Nanobody designs against SinR

The target is the HTH-type transcriptional regulator SinR from Clostridia: MVGEALRLLRIFNGYKSAELAEKLGISQSYVSEIENNKKQPTMDILDKYASVFEMKKSTLLLFAEALENDVEAQNDKKQKVALAGMKLLKILERVGKFEDE

The starting nanobody, numbered sequentially along its chain, is: QVQLVESGGGLVQAGGSLRLSCAASGYTDDYKVFGWFRQAPGKEREGVAAMNTRNGITLYADSVKGRFTISRDKGKNTVYLQMDSLKPEDTATYYCAAMRGILATGSSNQWGQGTQVTVSS

A model of the two together, with the target as the first chain:
Amino acid sequence: MVGEALRLLRIFNGYKSAELAEKLGISQSYVSEIENNKKQPTMDILDKYASVFEMKKSTLLLFAEALENDVEAQNDKKQKVALAGMKLLKILERVGKFEDE
Amino acid sequence: QVQLVESGGGLVQAGGSLRLSCAASGYTDDYKVFGWFRQAPGKEREGVAAMNTRNGITLYADSVKGRFTISRDKGKNTVYLQMDSLKPEDTATYYCAAMRGILATGSSNQWGQGTQVTVSS
């Protein structure tokens, strides 16, 4: 559910799985399980993700929700990444607007 | 603290090309993402392109994909936006931003002063 969004945010922030796991204080295998939706992150772990990515948890969840609505329509991995990138830019516009103040 | 200065804006005819530059002084590796944004009169600021400095992944708004290219000169700490096949709808003030991460909160992000791009029909 939220796992694909966390994986893409990791990639777009330039982290390898092992590097992110170290910053989160969890195992790399647990990161993999979260990213593949094999395990749900706890609220505490989700807070750590938001902290490592230096973003609000609400923004993270907004991205995850937007991603779910459109990713189901894509069969190609590269098209999924491109669609996610367009969704990020839409959300980035909103985040940038609020933070200009 | 990074400081950003945009240049390269101007007046150009539709179908023309323009290259924006964003010189970053005081850059540190803490800024993982460079982005270009634009704001036309009476419209909200919108993201145009972004680049991750570690892995080189680029992102483009749907309206500019295939026409605009973001790139970076690591040696000069300069980010570029190559704008081809320009349309009157691209008329806006263009801003570059240095961000600590994609969707990072803006209190830690840095913005340039903006450069005007005007595309005449």

All structures and binding changes here are computed predictions, not experimental observations.

1. Do the nanobody swaps N52I and G101H give the target a stronger partner than the starting design? Result: Yes, a stronger one is predicted. In CDR2, Ile52 trades a hydrogen bond to the target's Phe12 backbone for packing against that residue. In CDR3, Gly101 only grazes the target's Asn13, whereas His101 lies against Asn13, Tyr15, Phe53 and Glu54 and hydrogen-bonds to Tyr15, Glu54 and the Val52 backbone. Filling this space plausibly outweighs a lost salt bridge between the binder's Lys32 and the target's Glu54. Both swaps carry forward as the current lead.

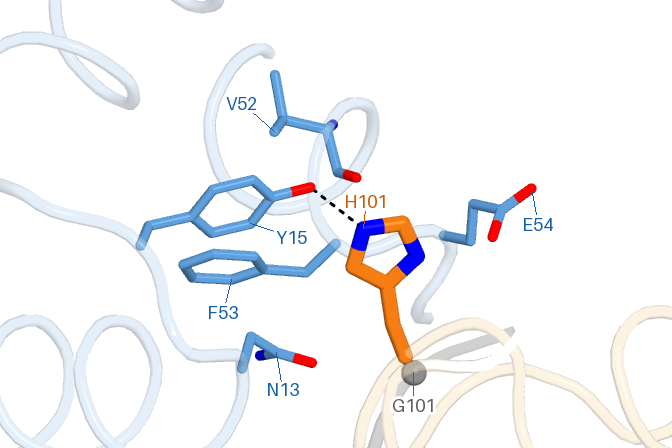
G101H beside the target's Asn13, Tyr15, Val52, Phe53 and Glu54, with the old side chain gray, the new one orange and target residues blue. Only one of the repeated predictions is pictured each time, with dashes for its possible hydrogen bonds; the description keeps to bonds found in a majority of the models.

2. Does the A50P, R100A design retain less affinity than the current lead? Result: Yes, far less is predicted, and no reliable pose emerges. Alanine cannot replace the salt bridge from the binder's Arg100 to the target's Glu54. The binder's Ala50 only brushes the target's Leu89, but proline there may distort the strand. Either could be responsible.

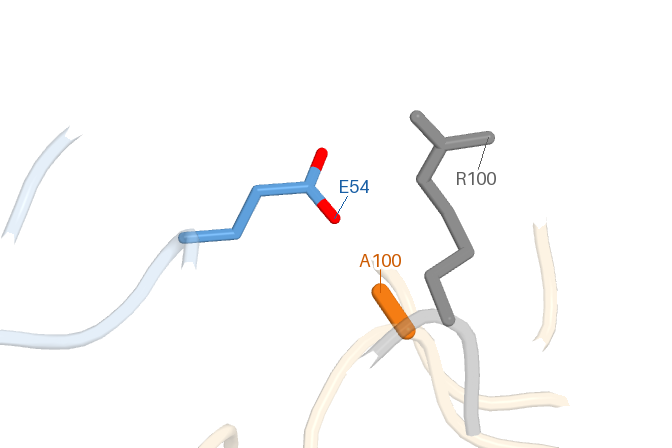
R100A near the target's Glu54, laid onto the earlier pose.

3. Is the A50P, R100A, I102H design a stronger or weaker binder than the current lead? Result: Much weaker in the model, with no dependable pose. The binder's Ile102 normally rests on the target's Phe12, Asn13 and Leu88, a largely greasy site that may suit histidine poorly. The other two swaps already fare badly together, so histidine's own effect is unknown.

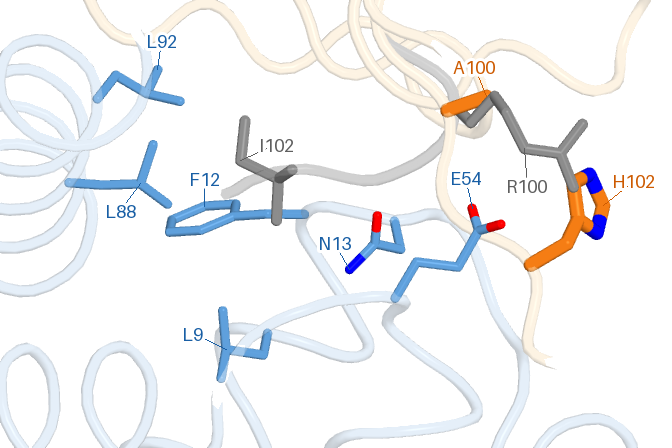
I102H and R100A laid onto the earlier pose, with the target's Leu9, Phe12, Asn13, Glu54, Leu88 and Leu92.

4. What is the expected affinity change for A50M, G106P and S108H? Result: An increase. Each replaces a small residue that scarcely reaches the target. Met50 now meets the target's Leu89 and Leu92, a good match for a flexible hydrophobic chain. In CDR3, Pro106 settles against the target's Val95 and Glu99, and His108 against its Glu54. The added packing probably helps, though no swap can be credited alone. All three join the current lead.

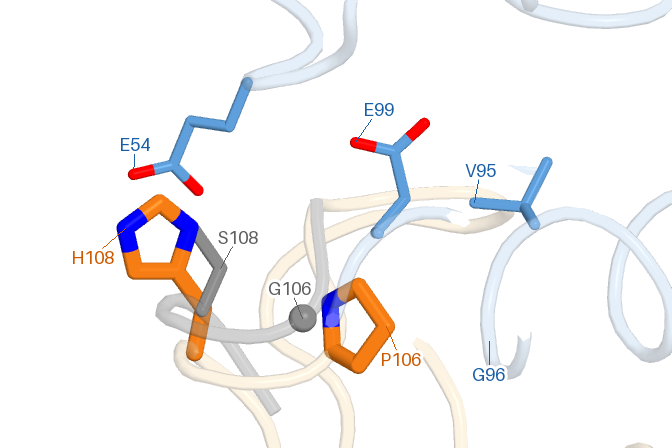
G106P and S108H with the target's Glu54, Val95, Gly96 and Glu99.

5. What would you expect D30S, I57L and H101Y to do to binding strength? Result: Probably nothing, although the modelled pose changes. Binder position 30, in CDR1, makes no steady contact either way. Leu57 loses isoleucine's packing on the target's Phe12 and only skims Ile11. Tyr101 leaves histidine's site, bonding to the target's Phe12 backbone and touching Asn13, Met55, Leu88 and Leu92. Gains and losses may cancel, and the current lead stays.

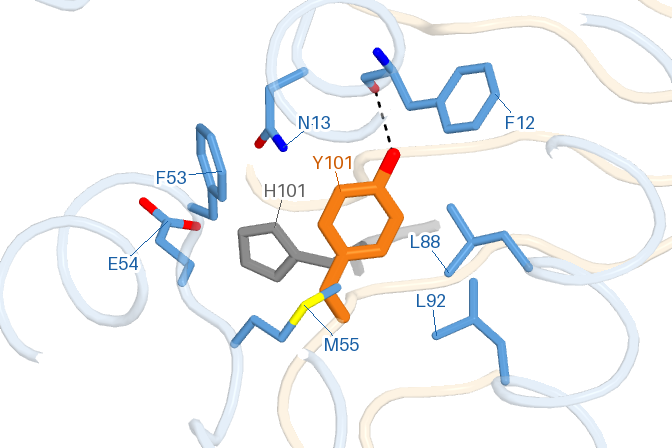
H101Y with the target's Phe12, Asn13, Phe53, Glu54, Met55, Leu88 and Leu92, the old binder laid onto the new pose.

6. Do R54N, I102Q and H108Y bring about stronger binding than the current lead's? Result: No, predicted binding weakens sharply and the pose is uncertain. The binder's Arg54, in CDR2, contacts the target's Gly14 and forms a salt bridge with Glu19 that asparagine cannot make. Gln102 puts a polar group where isoleucine meets the target's Phe12 and Leu88, and Tyr108 enlarges the ring beside the target's Glu54. The causes cannot be separated.

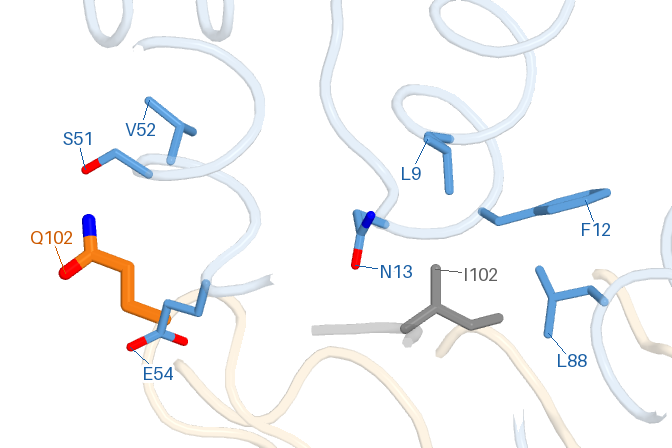
I102Q laid onto the earlier pose, among the target's Leu9, Phe12, Asn13, Ser51, Val52, Glu54 and Leu88.

7. Would H101N, I102W and H108R give the target a stronger partner? Result: No, a far weaker one is predicted, without a trustworthy pose. Asn101 lacks the ring that lies against the target's Tyr15 and Phe53, and Trp102 may be too bulky for the space by its Phe12 and Leu88. Arg108 could in principle pair with the target's Glu54, but any benefit is hidden.

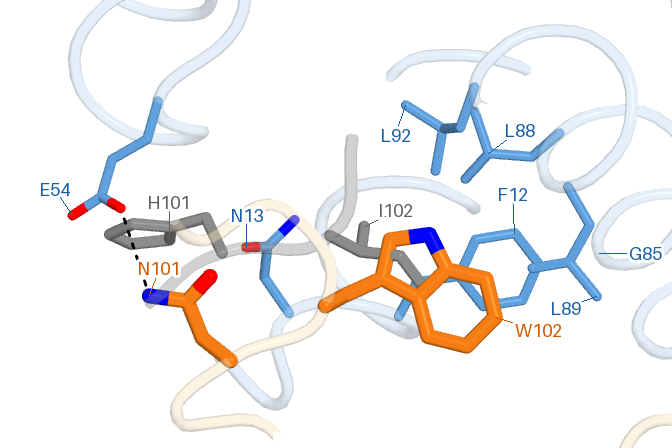
I102W and H101N with the target's Phe12, Asn13, Glu54, Gly85, Leu88, Leu89 and Leu92.

8. Does the V33I, I57L design retain less affinity than the current lead? Result: Yes, the model expects much less and cannot place the binder with confidence. The binder's Val33, in CDR1, grazes the target's Phe12, while Ile57 sits against it. Reshaping both may disturb that fit, but I57L also appears in design 5 without a net loss, so the contacts do not readily explain so large a drop.

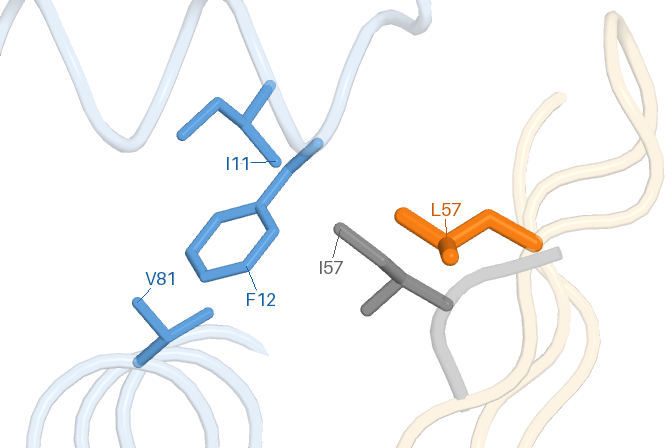
I57L near the target's Ile11, Phe12 and Val81.

9. Is the V33I, I102M design a stronger or weaker binder? Result: Weaker, by prediction. Ile33 only brushes the target's Phe12 and Leu89. Met102 keeps the target's Phe12 and Leu88 and adds Met55, but gives up Asn13, its backbone bonding to Glu54 instead. The binder's Met99 gains the target's Leu92 as Met50 loses it, and His108 leaves the target's Glu54. These shifts suggest that hydrophobicity alone does not preserve the fit.

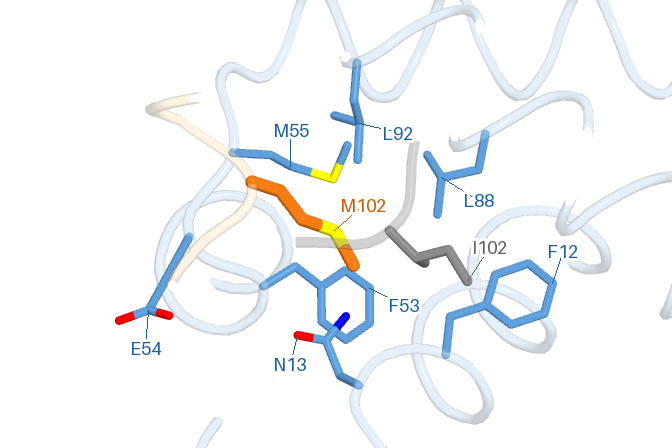
I102M with the target's Phe12, Asn13, Phe53, Glu54, Met55, Leu88 and Leu92, the old binder laid onto the new pose.

10. What affinity change is expected for V33I with H101Y? Result: A large decrease. Tyr101 keeps histidine's packing and its hydrogen bond to the target's Tyr15, but loses the bonds to Glu54 and the Val52 backbone. Ile33 grazes the target's Asn13 instead of Phe12, and the binder's His108 gains a bond to the target's Glu54. The lost bonds may contribute, but these modest changes hardly account for the size of the fall.

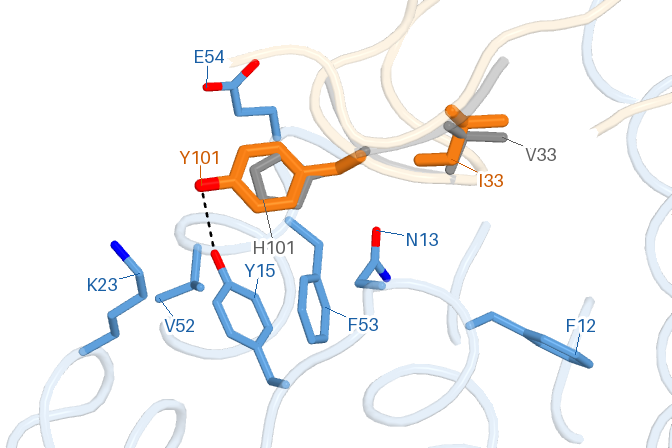
H101Y and V33I with the target's Phe12, Asn13, Tyr15, Lys23, Val52, Phe53 and Glu54.

11. What might A104Y, P106I and H108Y do to binding strength? Result: Probably weaken it greatly, and no convincing pose is found. The binder's Ala104 and His108 both lie against the target's Glu54, where two tyrosines could be crowded. Ile106 also removes the proline ring that meets the target's Val95 and Glu99 and may steady CDR3.

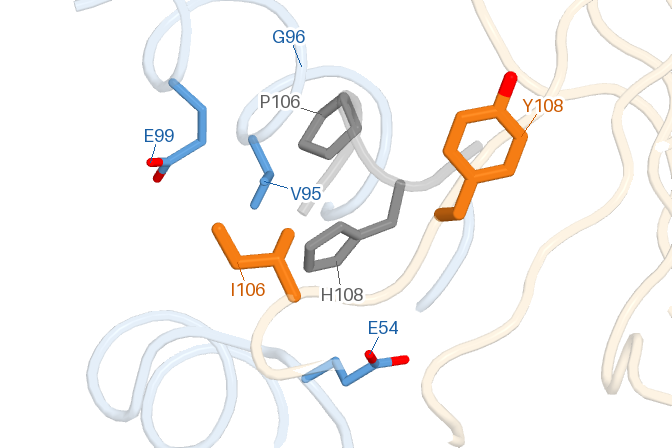
P106I and H108Y laid onto the earlier pose, with the target's Glu54, Val95, Gly96 and Glu99.

12. Do R54L, T105L and P106I bring about stronger binding? Result: No, predicted binding is much weaker and the pose unresolved. Leu54 cannot form arginine's salt bridge to the target's Glu19. The binder's Thr105 hydrogen-bonds to the target's Glu54 backbone, and leucine lacks its hydroxyl. Pro106 is again removed, so lost polar contacts and a looser loop are both possible causes.

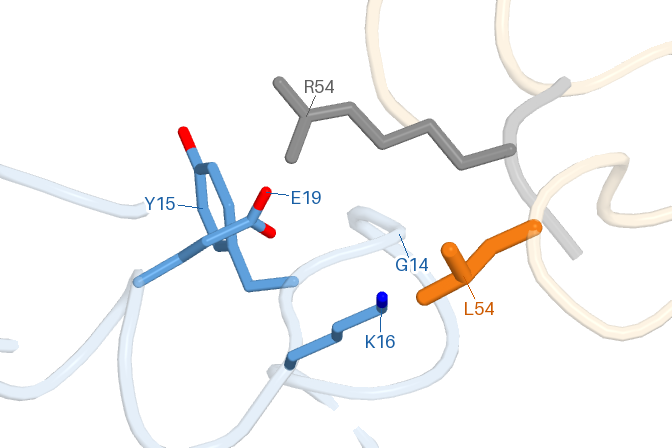
R54L beside the target's Gly14, Tyr15, Lys16 and Glu19.

13. Do H101Y and T105P give the target a stronger partner than the current lead? Result: Yes, a stronger one is predicted. Tyr101 covers the target's Asn13, Tyr15, Phe53 and Glu54, keeping only the hydrogen bond to Tyr15. Pro105 abandons threonine's bonds to the target's Glu54 and rests on Glu99. The binder's Pro106 gains the target's Gly96 and Ser107 hydrogen-bonds to its Glu99, while Met50 and Leu103 lose its Leu92 and Ile91, respectively. Tyr101 makes the same contacts in design 10, so the gain may come from adjacent prolines reshaping CDR3, though T105P is never tried alone. Both swaps join the current lead.

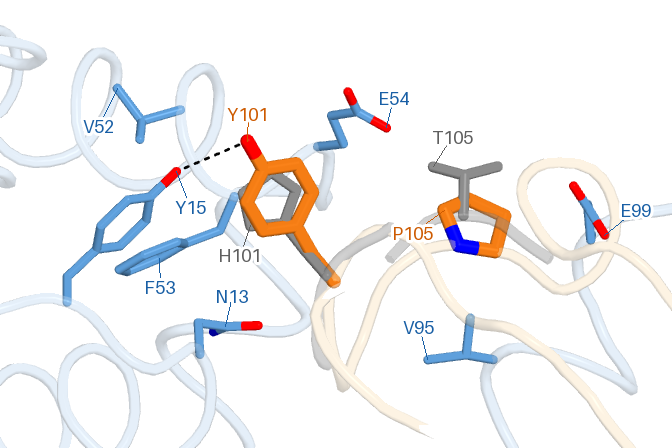
H101Y and T105P with the target's Asn13, Tyr15, Val52, Phe53, Glu54, Val95 and Glu99.

14. Does the I102T, A104D design retain less affinity than the current lead? Result: Yes, far less is predicted, in a different pose. Thr102 loses isoleucine's hold on the target's Phe12, Asn13 and Leu88 and only skims Glu54. Asp104 forms a salt bridge with the target's Lys56, whereas alanine lies against Glu54. Lost hydrophobic packing and repulsion between acids could both drive the move.

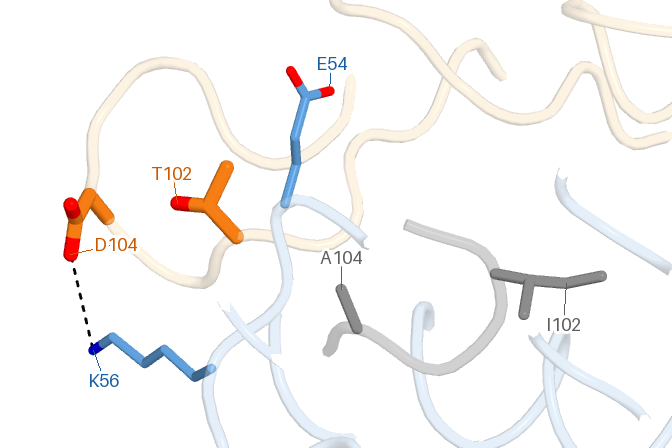
I102T and A104D with the target's Glu54 and Lys56, the old binder laid onto the new pose.

15. Is the R54L, R100E, Y101F design a stronger or weaker binder? Result: Much weaker in the model, with no credible pose. Leu54 forfeits the salt bridge to the target's Glu19, Glu100 puts a like charge where arginine pairs with the target's Glu54, and Phe101 lacks a hydroxyl for bonding to the target's Tyr15. The charge reversal is a plausible cause, but it is not isolated.

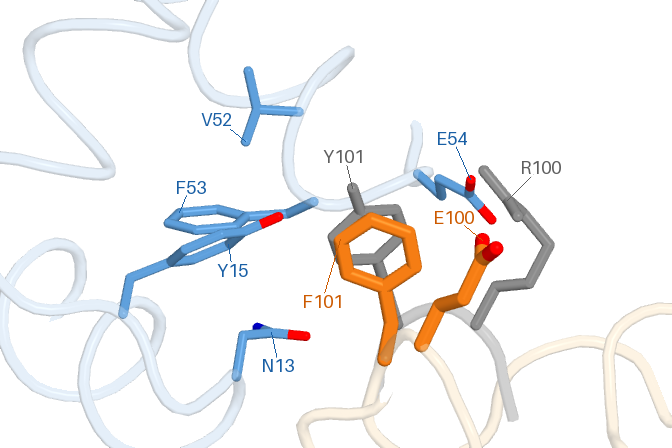
Y101F and R100E with the target's Asn13, Tyr15, Val52, Phe53 and Glu54.

16. What is the expected affinity change for V33I with R54N? Result: None to speak of. Asn54 loses the salt bridge to the target's Glu19 but keeps the packing and backbone hydrogen bond at Gly14, suggesting the bridge is dispensable here. Ile33 grazes the target's Phe12 and Asn13. The binder's Lys32 and Tyr101 lose the target's Asn13, and Lys32 also loses its Tyr15. Evidently Ile33 is tolerated in some settings, but the current lead stays.

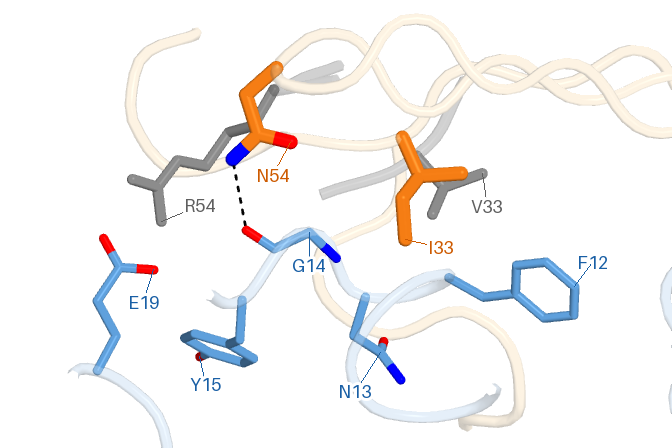
R54N and V33I with the target's Phe12, Asn13, Gly14, Tyr15 and Glu19.

17. What would you expect R54Y, L59V and H108F to do to binding strength? Result: Probably weaken it severely, leaving the pose undetermined. Tyr54 may fit poorly against the target's Gly14. In CDR2, Val59 may be too short to reach the target's Phe12 and Gly85 as leucine does, and Phe108 cannot make histidine's hydrogen bond to the target's Glu54. Any of these could contribute.

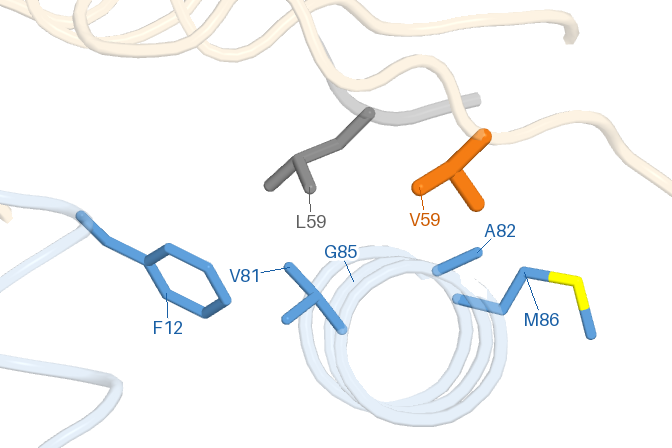
L59V near the target's Phe12, Val81, Ala82, Gly85 and Met86.

The best overall is design 13, which carries N52I, A50M, G101Y, T105P, G106P and S108H and is predicted to bind far more strongly than the start: QVQLVESGGGLVQAGGSLRLSCAASGYTDDYKVFGWFRQAPGKEREGVAMMITRNGITLYADSVKGRFTISRDKGKNTVYLQMDSLKPEDTATYYCAAMRYILAPPSHNQWGQGTQVTVSS

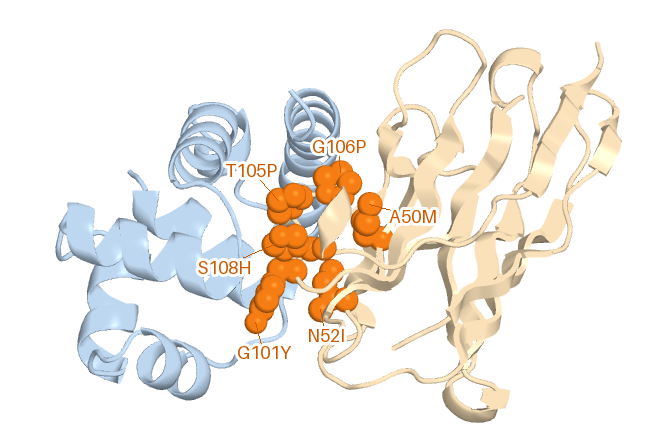
The final complex, with the target pale blue, the binder pale orange and side chains that differ from the start as orange spheres.

The predictions favor hydrophobic cover for the target's Phe12 and its helical face around Leu88, Leu89 and Leu92, supplied by the binder's Phe37, Met50, Ile52, Ile57, Leu59, Ile102 and Leu103. Every design that replaces Ile102 is predicted to bind less well, though always alongside other swaps.

At the target's Asn13, Tyr15, Phe53 and Glu54, they favor a hydrogen-bonding ring, histidine or tyrosine, at binder position 101. The target's Glu54 also suits the binder's positive Arg100, small Ala104 and polar His108. Near the target's Gly96 and Glu99, the favored arrangement is prolines at binder positions 105 and 106, followed by a hydrogen-bonding Ser107. Binder position 54 appears to suit a polar side chain that can bond to the target's Gly14 backbone.

With the caution that these swaps all come in combinations, the predictions argue against acids or added bulk facing the target's Glu54, polar or oversized residues at binder position 102, hydrophobic ones at 54, proline at 50, and giving up Arg100 or Pro106.